# Shaping a minibinder against a response regulatory domain

Target, a response regulatory domain-containing protein from a Gemmatimonadota bacterium: MLIVMPEQWRRALLRAALREVGYDAIGARGIAEAQLIRAVVPDRGTVRVIIVDQAALGTGGLSRFAALRERHENPRTILLARATVDAPKGPWDRVLRRPVSIEQIVAAVRSLVPLPQRARAPID

Starting minibinder, 77 residues: NIPDVPFDPKIARKLVRYLRIYGLDPEADELRAELRDYERYNPGGEPSPRLRELFNKYRRALIRKSREDLLELVGRQ

Backbone model:
């Protein structure tokens, strides 16, 4: 999966939390950096979920994000929205308004793209 | 340069686990030892200077490790 988030500390924490529960997560600072990833990565499989921070969208970000989604065959999408600004319209399967914990984001990923039950058991 | 952030014991416990996820086991062990002393002798208080230092040092190590994976992946495509 892809995490598109400008703030490097939260991105690193979220990536580690997702990897801890069994997801192969890759982090990018913005959409331009995320576009460097090909649709098929030989050792990593396909992108099934994109988590995008509203801060990564910027001017023209929705059209660039649409292109990123199409490149990966329209994966599931979670928007991390600002607390005080209306979330932009987009292809969001889930919208999580801040403040949001890492645990809440992981739960949203699990609800959209469940892991096999065996893969989750060893973490607990 | 990545600036320091305030110590948070809840995040520090997560950082110990996450350092191990990236194979930084000696770093995780060092942080865990200082965090264990904090939780035993000074829970809810100000961290020692060493605990604050390790928290930020290894926070930066996790951030660097997280970025290196993307750069390596792109370079191999």

The site centered on a helical stretch of the target that presented W9, A12, L13, A16 and A17 alongside the charged R15, R19 and E20. It extended to a nonpolar patch around the target's I26, I37 and V41. The binder's helix 1 laid Y18, I21 and Y22 against the helical stretch, while its helix 3 ran from the target's W9, past R15, to the patch.

All structures here were computed rather than measured, so every effect on binding should be read as a prediction. Each variant was made from the best design so far, the incumbent, and compared with it.

## The helices around the target's W9 and R15

When I to T at position 11 and R to K at position 40 were made in this binder, predicted binding rose sharply. The binder's T11 rested on the target's W9 as isoleucine had, and position 40 had no lasting target contact in either form. Elsewhere, the binder's L62 reached target A16 and its L73 reached target I37, while polar links from its S66 to target R15 and its D69 to target R19 disappeared. These shifts did not clearly explain the gain, and neither substitution could be credited alone. Both were carried forward.

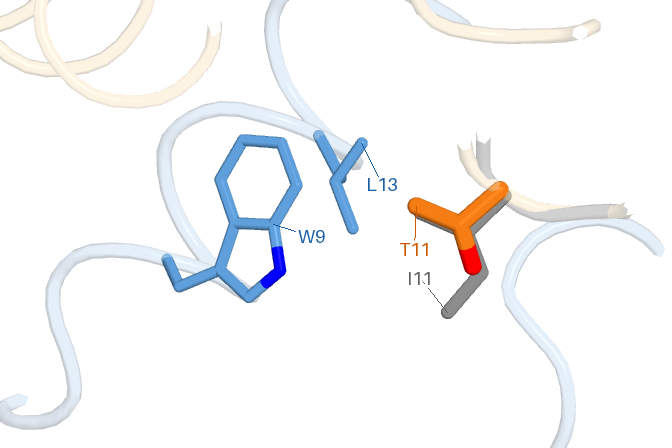
I to T at position 11 beside the target's W9 and L13, with the old side chain gray, the new one orange and target residues blue. Each close-up shows one of several predicted models, with close polar atoms joined by dashes; a bond that most other predictions lack is treated as absent in the text.

Given L to I at position 62 and D to L at position 69, the variant was expected to bind far less well than the incumbent. The binder's L62 had lain against the target's W9, A12 and A16, and its D69 had formed salt bridges with the target's R15 and R44. The variant could not be placed reliably. Leucine cannot pair with arginine as a carboxylate can, which may have mattered, as may isoleucine's branching close to the backbone.

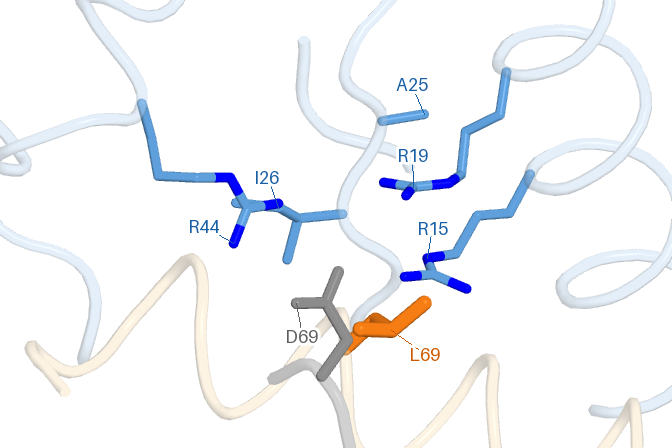
D to L at position 69, overlaid on the earlier pose, with the target's R15, R19 and R44.

The short version for I to K at position 21 and S to K at position 66: much worse predicted binding. The binder's I21 had leaned on the target's E20, and its small S66 had sat against target A12. No dependable arrangement emerged for the variant. A lysine might have paired with E20, but long, charged side chains were plausibly hard to accommodate where the helices met closely.

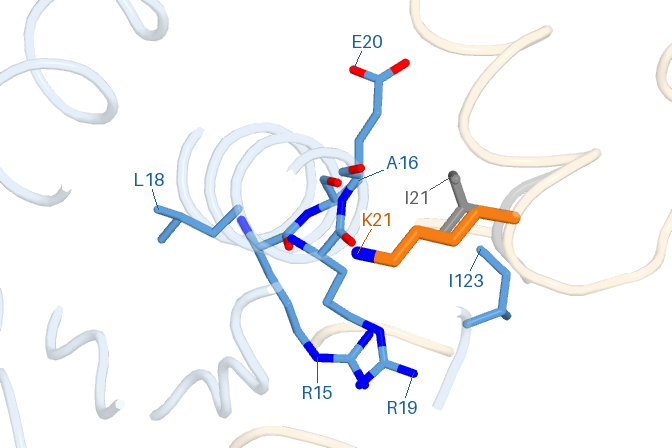
I to K at position 21, overlaid on the earlier pose, with the target's A16, R19 and E20.

Upon substitution of Y to M at position 18 and Y to F at position 22, the complex was predicted to form far less readily. The binder's Y18 had covered the target's L13, A16 and A17, while its Y22 had touched target R15, A16 and R19 and hydrogen-bonded to R15. The new contacts were uncertain. Alanines leave a shallow surface that a flat ring covers well, so losing the ring at 18 was one possible cause.

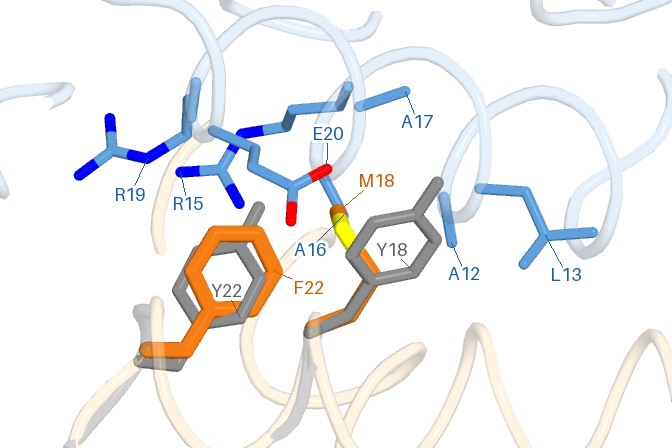
Y to M at position 18 and Y to F at position 22, overlaid on the earlier pose, with the target's L13, R15, A16, A17 and R19.

The computed change in binding for D to A at position 69 and L to M at position 70 was a large decrease. The variant found no convincing position on the target. Alanine removed the charge facing the target's R15 and R44, and flexible methionine replaced a leucine seated on target I26, A28, E33 and I37. Either could have been responsible.

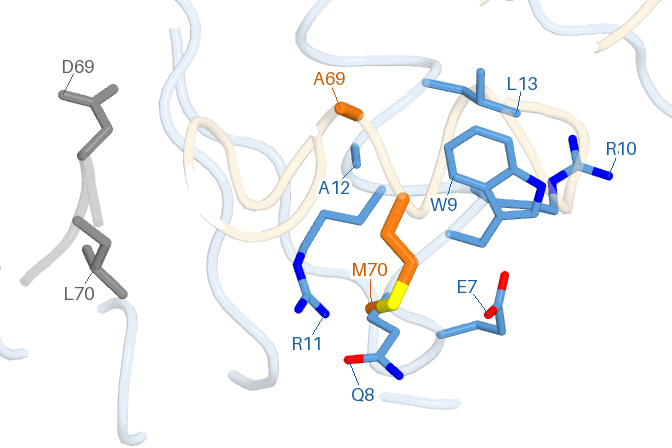
D to A at position 69 and L to M at position 70, overlaid on the earlier pose, with target residues E7 through L13.

When K to R at position 14 and K to R at position 65 were made, predicted binding fell steeply. The binder's R14 kept the salt bridge to the target's E103, while position 65 went from grazing target R15 to having no regular partner. Packing was lost between binder Y22 and target R15, binder L62 and target A16, and binder L70 and target A28. This suggested that even substitutions that preserve charge could disturb the wider fit.

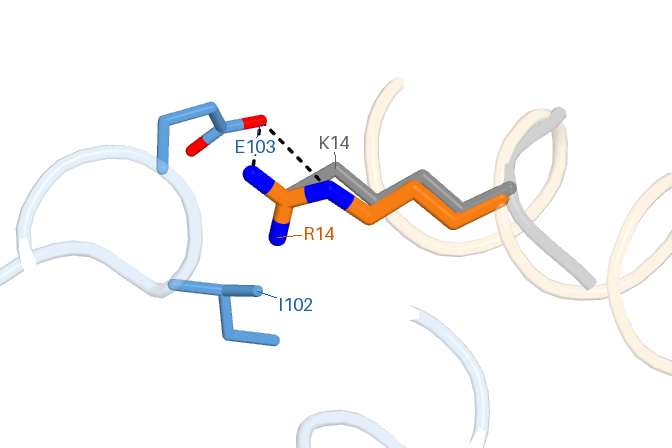
K to R at position 14, with the target's I102 and E103.

Given L to E at position 15 and Y to K at position 22, the variant was expected to fall far short of the incumbent in binding. The binder's L15 had only brushed the target's W9, whereas its Y22 had lain across target R15, A16 and R19. With no trustworthy model of the new complex, one inference was that lysine both gave up a ring and brought positive charge toward those arginines. The glutamate may also have contributed.

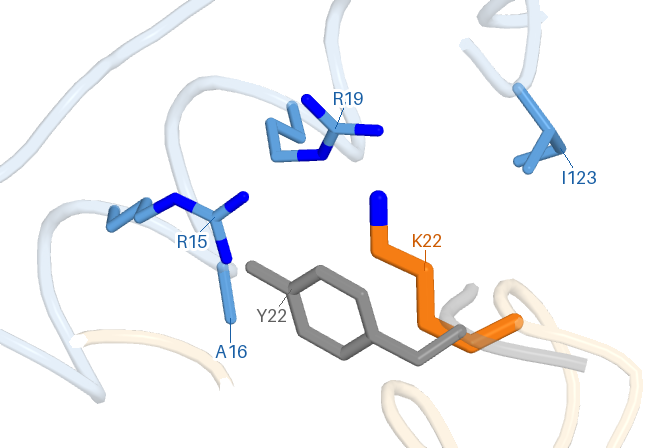
Y to K at position 22, overlaid on the earlier pose, with the target's R15, A16 and R19.

In short, Y to N at position 18 and Y to W at position 22 gave much weaker predicted binding. The variant's placement was unresolved. Small, polar asparagine probably could not cover the target's L13, A16 and A17 as tyrosine had, and tryptophan may have been too bulky beside target R15 and R19.

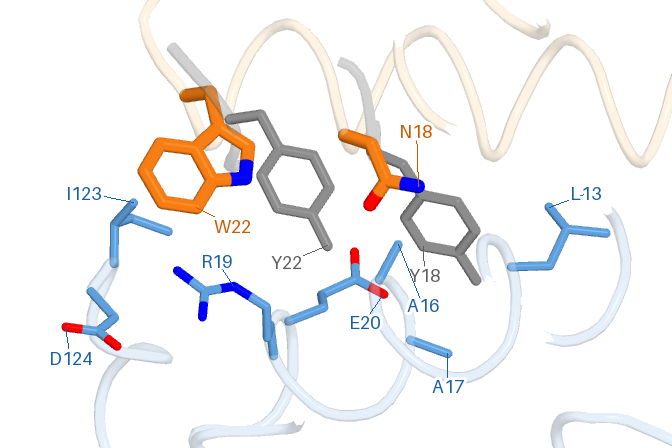
Y to N at position 18 and Y to W at position 22, overlaid on the earlier pose, with the target's L13, A16, A17 and R19.

## The nonpolar face of helix 3

Upon substitution of L to F at position 70, the complex was predicted to form more readily. The binder's F70 met the same target residues as leucine had: I26, A28, E33 and I37. The broader ring presumably filled this patch more completely. The gain came even though the binder's Y22 lost its hydrogen bond to target R15, its L62 left target A16, and its D69 lost the salt bridge to target R44, which now lay near the binder's like-charged R76. This variant became the incumbent.

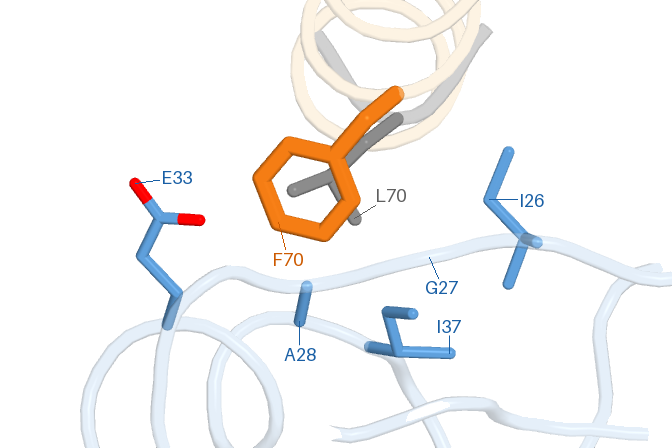
L to F at position 70, with the target's I26, G27, A28, E33 and I37.

For I to L at position 63, the predicted change in binding was a large decrease. Leucine touched the target's Q8 and W9 just as isoleucine had. However, the binder's I2 came away from target Q8, and its L62 and S66 came away from target A12. Moving a side-chain branch by a single carbon seemed enough to alter how the neighbors sat.

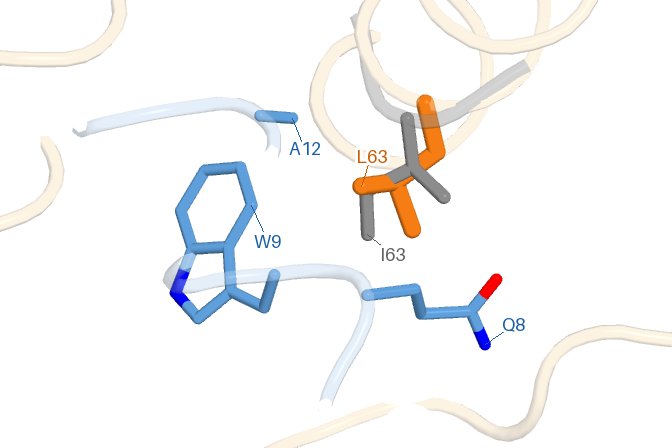
I to L at position 63, with the target's Q8, W9 and A12.

When F to R at position 70 and L to M at position 73 were made, modeled binding dropped a long way. The binder's F70 and L73 had shared the target's I26 and I37, and no reliable complex was found without them. Arginine likely suited this largely nonpolar patch poorly, since burying a charge is costly, although its effect could not be separated from methionine's.

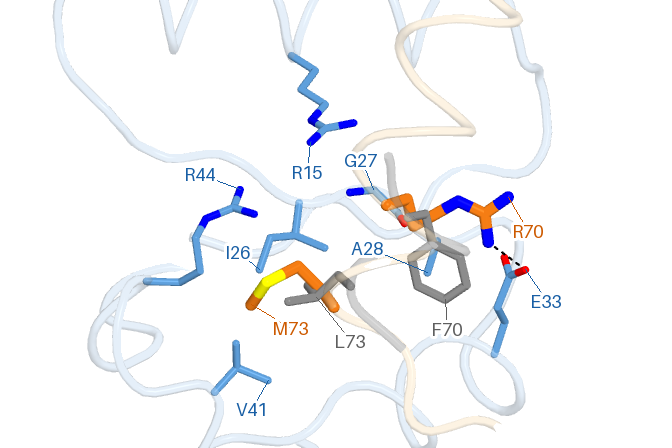
F to R at position 70 and L to M at position 73, with the target's I26, A28, E33 and V41.

## Helix 1 and the surface around the target's A16

Given I to V at position 2 and Y to F at position 22, the variant was expected to surpass the incumbent in binding. The binder's shorter V2 only skimmed the target's Q8, where isoleucine had rested. Its F22 gave up the hydrogen bond that tyrosine had by then made to the backbone of target A12, kept contact with target R15 and A16, and added R19. The binder's Y18 also reached target E20.

Both substitutions entered the incumbent, with their separate contributions unknown. The hydroxyl at 22 appeared dispensable, which pointed toward methionine at 18 as the trouble in the earlier variant containing F22.

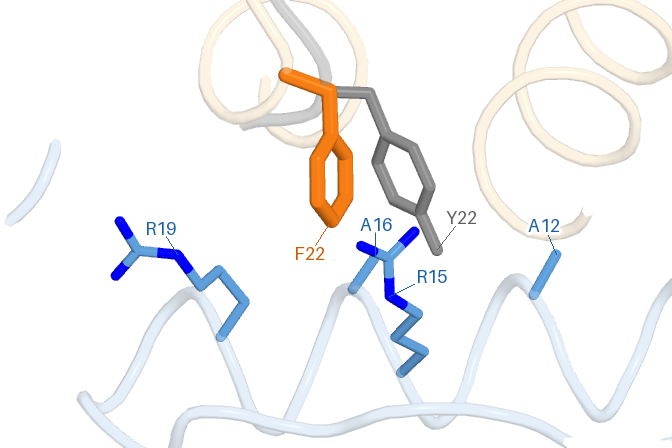
Y to F at position 22, with the target's A12, R15, A16 and R19.

In brief, I to T at position 21 and F to I at position 22 meant much worse expected binding. Together, the binder's I21 and F22 had covered the target's R15, A16, R19 and E20, and the variant had no well-defined placement. Charged residues have hydrocarbon stems that offer packing surface, and the smaller replacements may have covered too little of it.

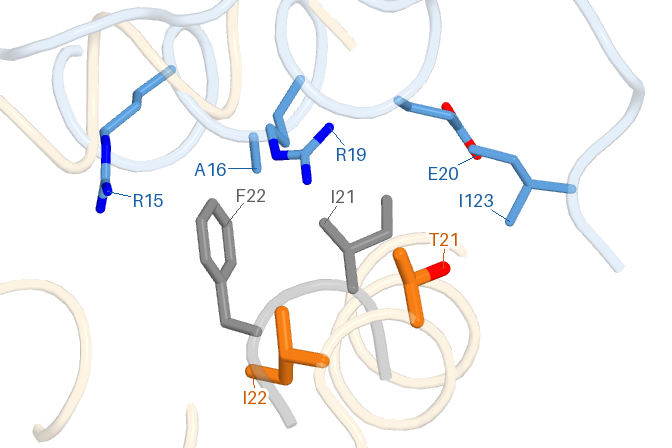
I to T at position 21 and F to I at position 22, overlaid on the earlier pose, with the target's R15, A16, R19 and E20.

Upon substitution of Y to H at position 18 and L to D at position 73, the complex was computed to form much less readily. Its geometry remained uncertain. Histidine offered a smaller, more polar ring to the surface around the target's A16, and aspartate put a charge where leucine had met target I26, I37 and V41. Both plausibly weakened nonpolar packing.

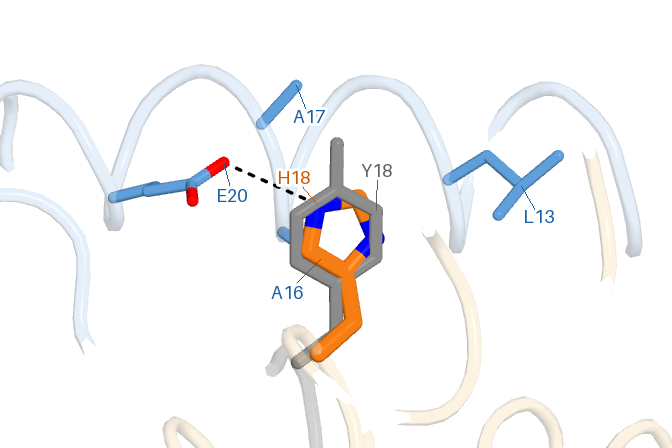
Y to H at position 18, with the target's L13, A16, A17 and E20.

The modeled effect on binding of Y to I at position 18 and R to H at position 20 was a large decrease. Where the binder's Y18 had spanned the target's L13, A16, A17 and E20, isoleucine reached only A16. Binder position 20 had no persistent target contact before or after. Lost coverage at 18 was thus the likelier cause, suggesting that nonpolar character alone was insufficient there.

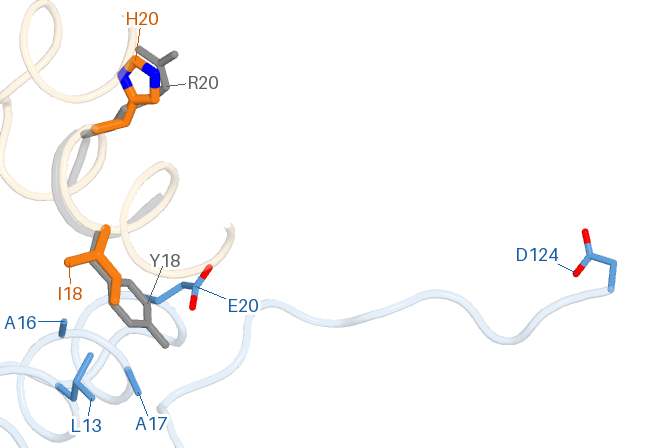
Y to I at position 18 and R to H at position 20, with the target's L13, A16, A17 and E20.

When L to K at position 15 and Y to N at position 18 were made, predicted binding went down sharply. No credible bound arrangement was obtained. Asparagine again removed the broad ring over the target's L13, A16 and A17, a plausible cause, though lysine also added charge at a position that had lightly touched target W9.

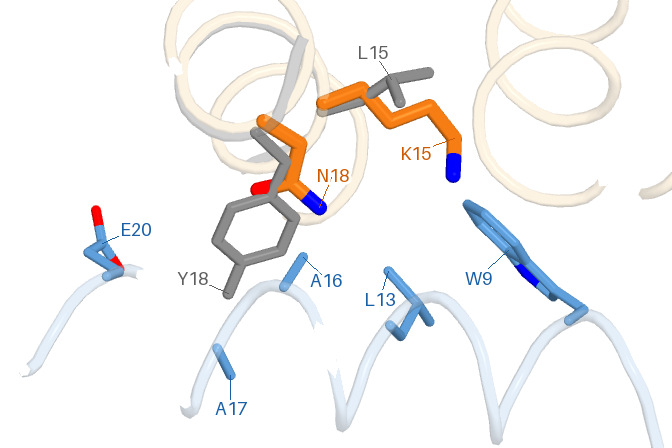
L to K at position 15 and Y to N at position 18, overlaid on the earlier pose, with the target's W9, L13, A16 and A17.

## Helix 3 and the target's arginines

Given R to E at position 67 and D to W at position 69, the variant was expected to trail the incumbent in binding by a wide margin. The binder's R67 had lain against the target's like-charged R29 but also paired with target E33, while its D69 had paired with target R15. The new contacts could not be assigned. Any attraction between glutamate and R29 may have been outweighed by repulsion from E33, or by exchanging the charge at 69 for a bulky ring.

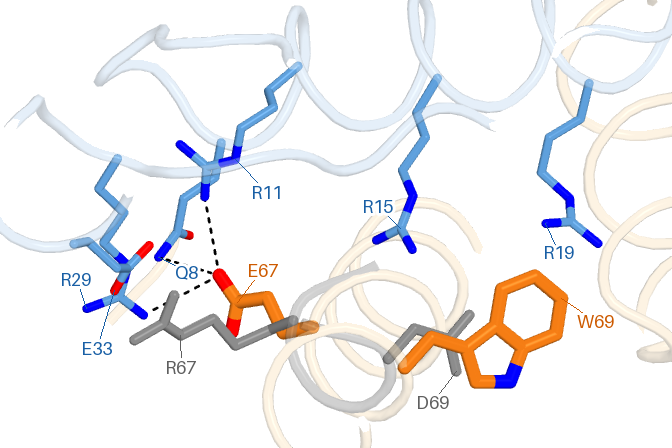
R to E at position 67 and D to W at position 69, with the target's R15, R19, R29 and E33.

The short version for I to M at position 63 and D to Q at position 69: far poorer predicted binding. The binder's M63 still touched the target's Q8 and W9, and its Q69 traded the salt bridge with target R15 for hydrogen bonds to R15 and R19. The binder also gained a hydrogen bond from S66 to target R15 and contact from F70 to target G27, but lost some packing against target A12, E20 and I37. The new interactions apparently did not repay the lost charge pairing or the altered fit.

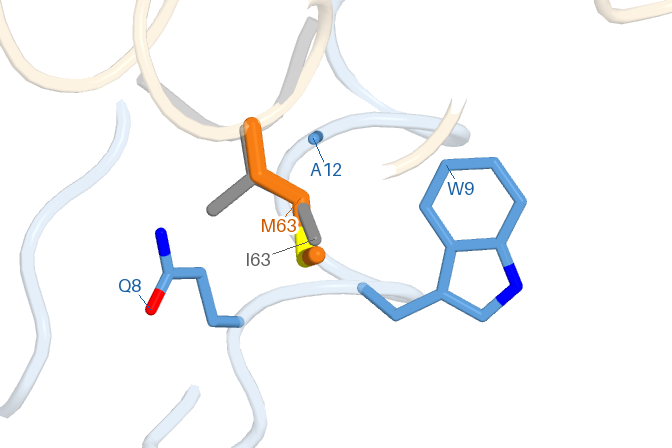
I to M at position 63, with the target's Q8, W9 and A12.

## The whole interface

The best design overall carried I to V at position 2, I to T at position 11, Y to F at position 22, R to K at position 40 and L to F at position 70. It was predicted to bind far better than the starting design, and its interface was modeled with confidence.

Final sequence: NVPDVPFDPKTARKLVRYLRIFGLDPEADELRAELRDYEKYNPGGEPSPRLRELFNKYRRALIRKSREDFLELVGRQ

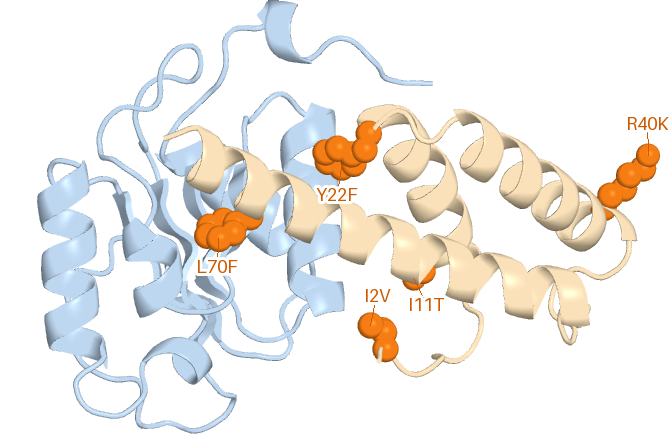
The final complex, with the target pale blue, the binder pale orange and side chains that differ from the start as orange spheres.

On the binder's helix 1, the predictions favored broad rings over the surface around the target's A16: tyrosine at 18 and phenylalanine at 22, with nonpolar I21 beside them. The binder's K14 and R17 supplied positive partners for the target's E103 and E20.

On helix 3, they favored L62 and I63 against the target's W9, a small S66 against target A12, and the charged R67 and D69 opposite target E33 and R15. The patch around the target's I26 and I37 was best served by phenylalanine at 70, accompanied by leucine at 73. Only the preferences at 63 and 70 were tested in isolation.

The predictions argued against smaller side chains at binder position 18, giving up the ring at 22, removing the negative charge at 69, and putting charges at the packing positions 21, 22, 66, 70 and 73. They also cautioned against assuming that similar side chains were interchangeable, above all at 63, where shape appeared to matter even when size and chemistry stayed the same.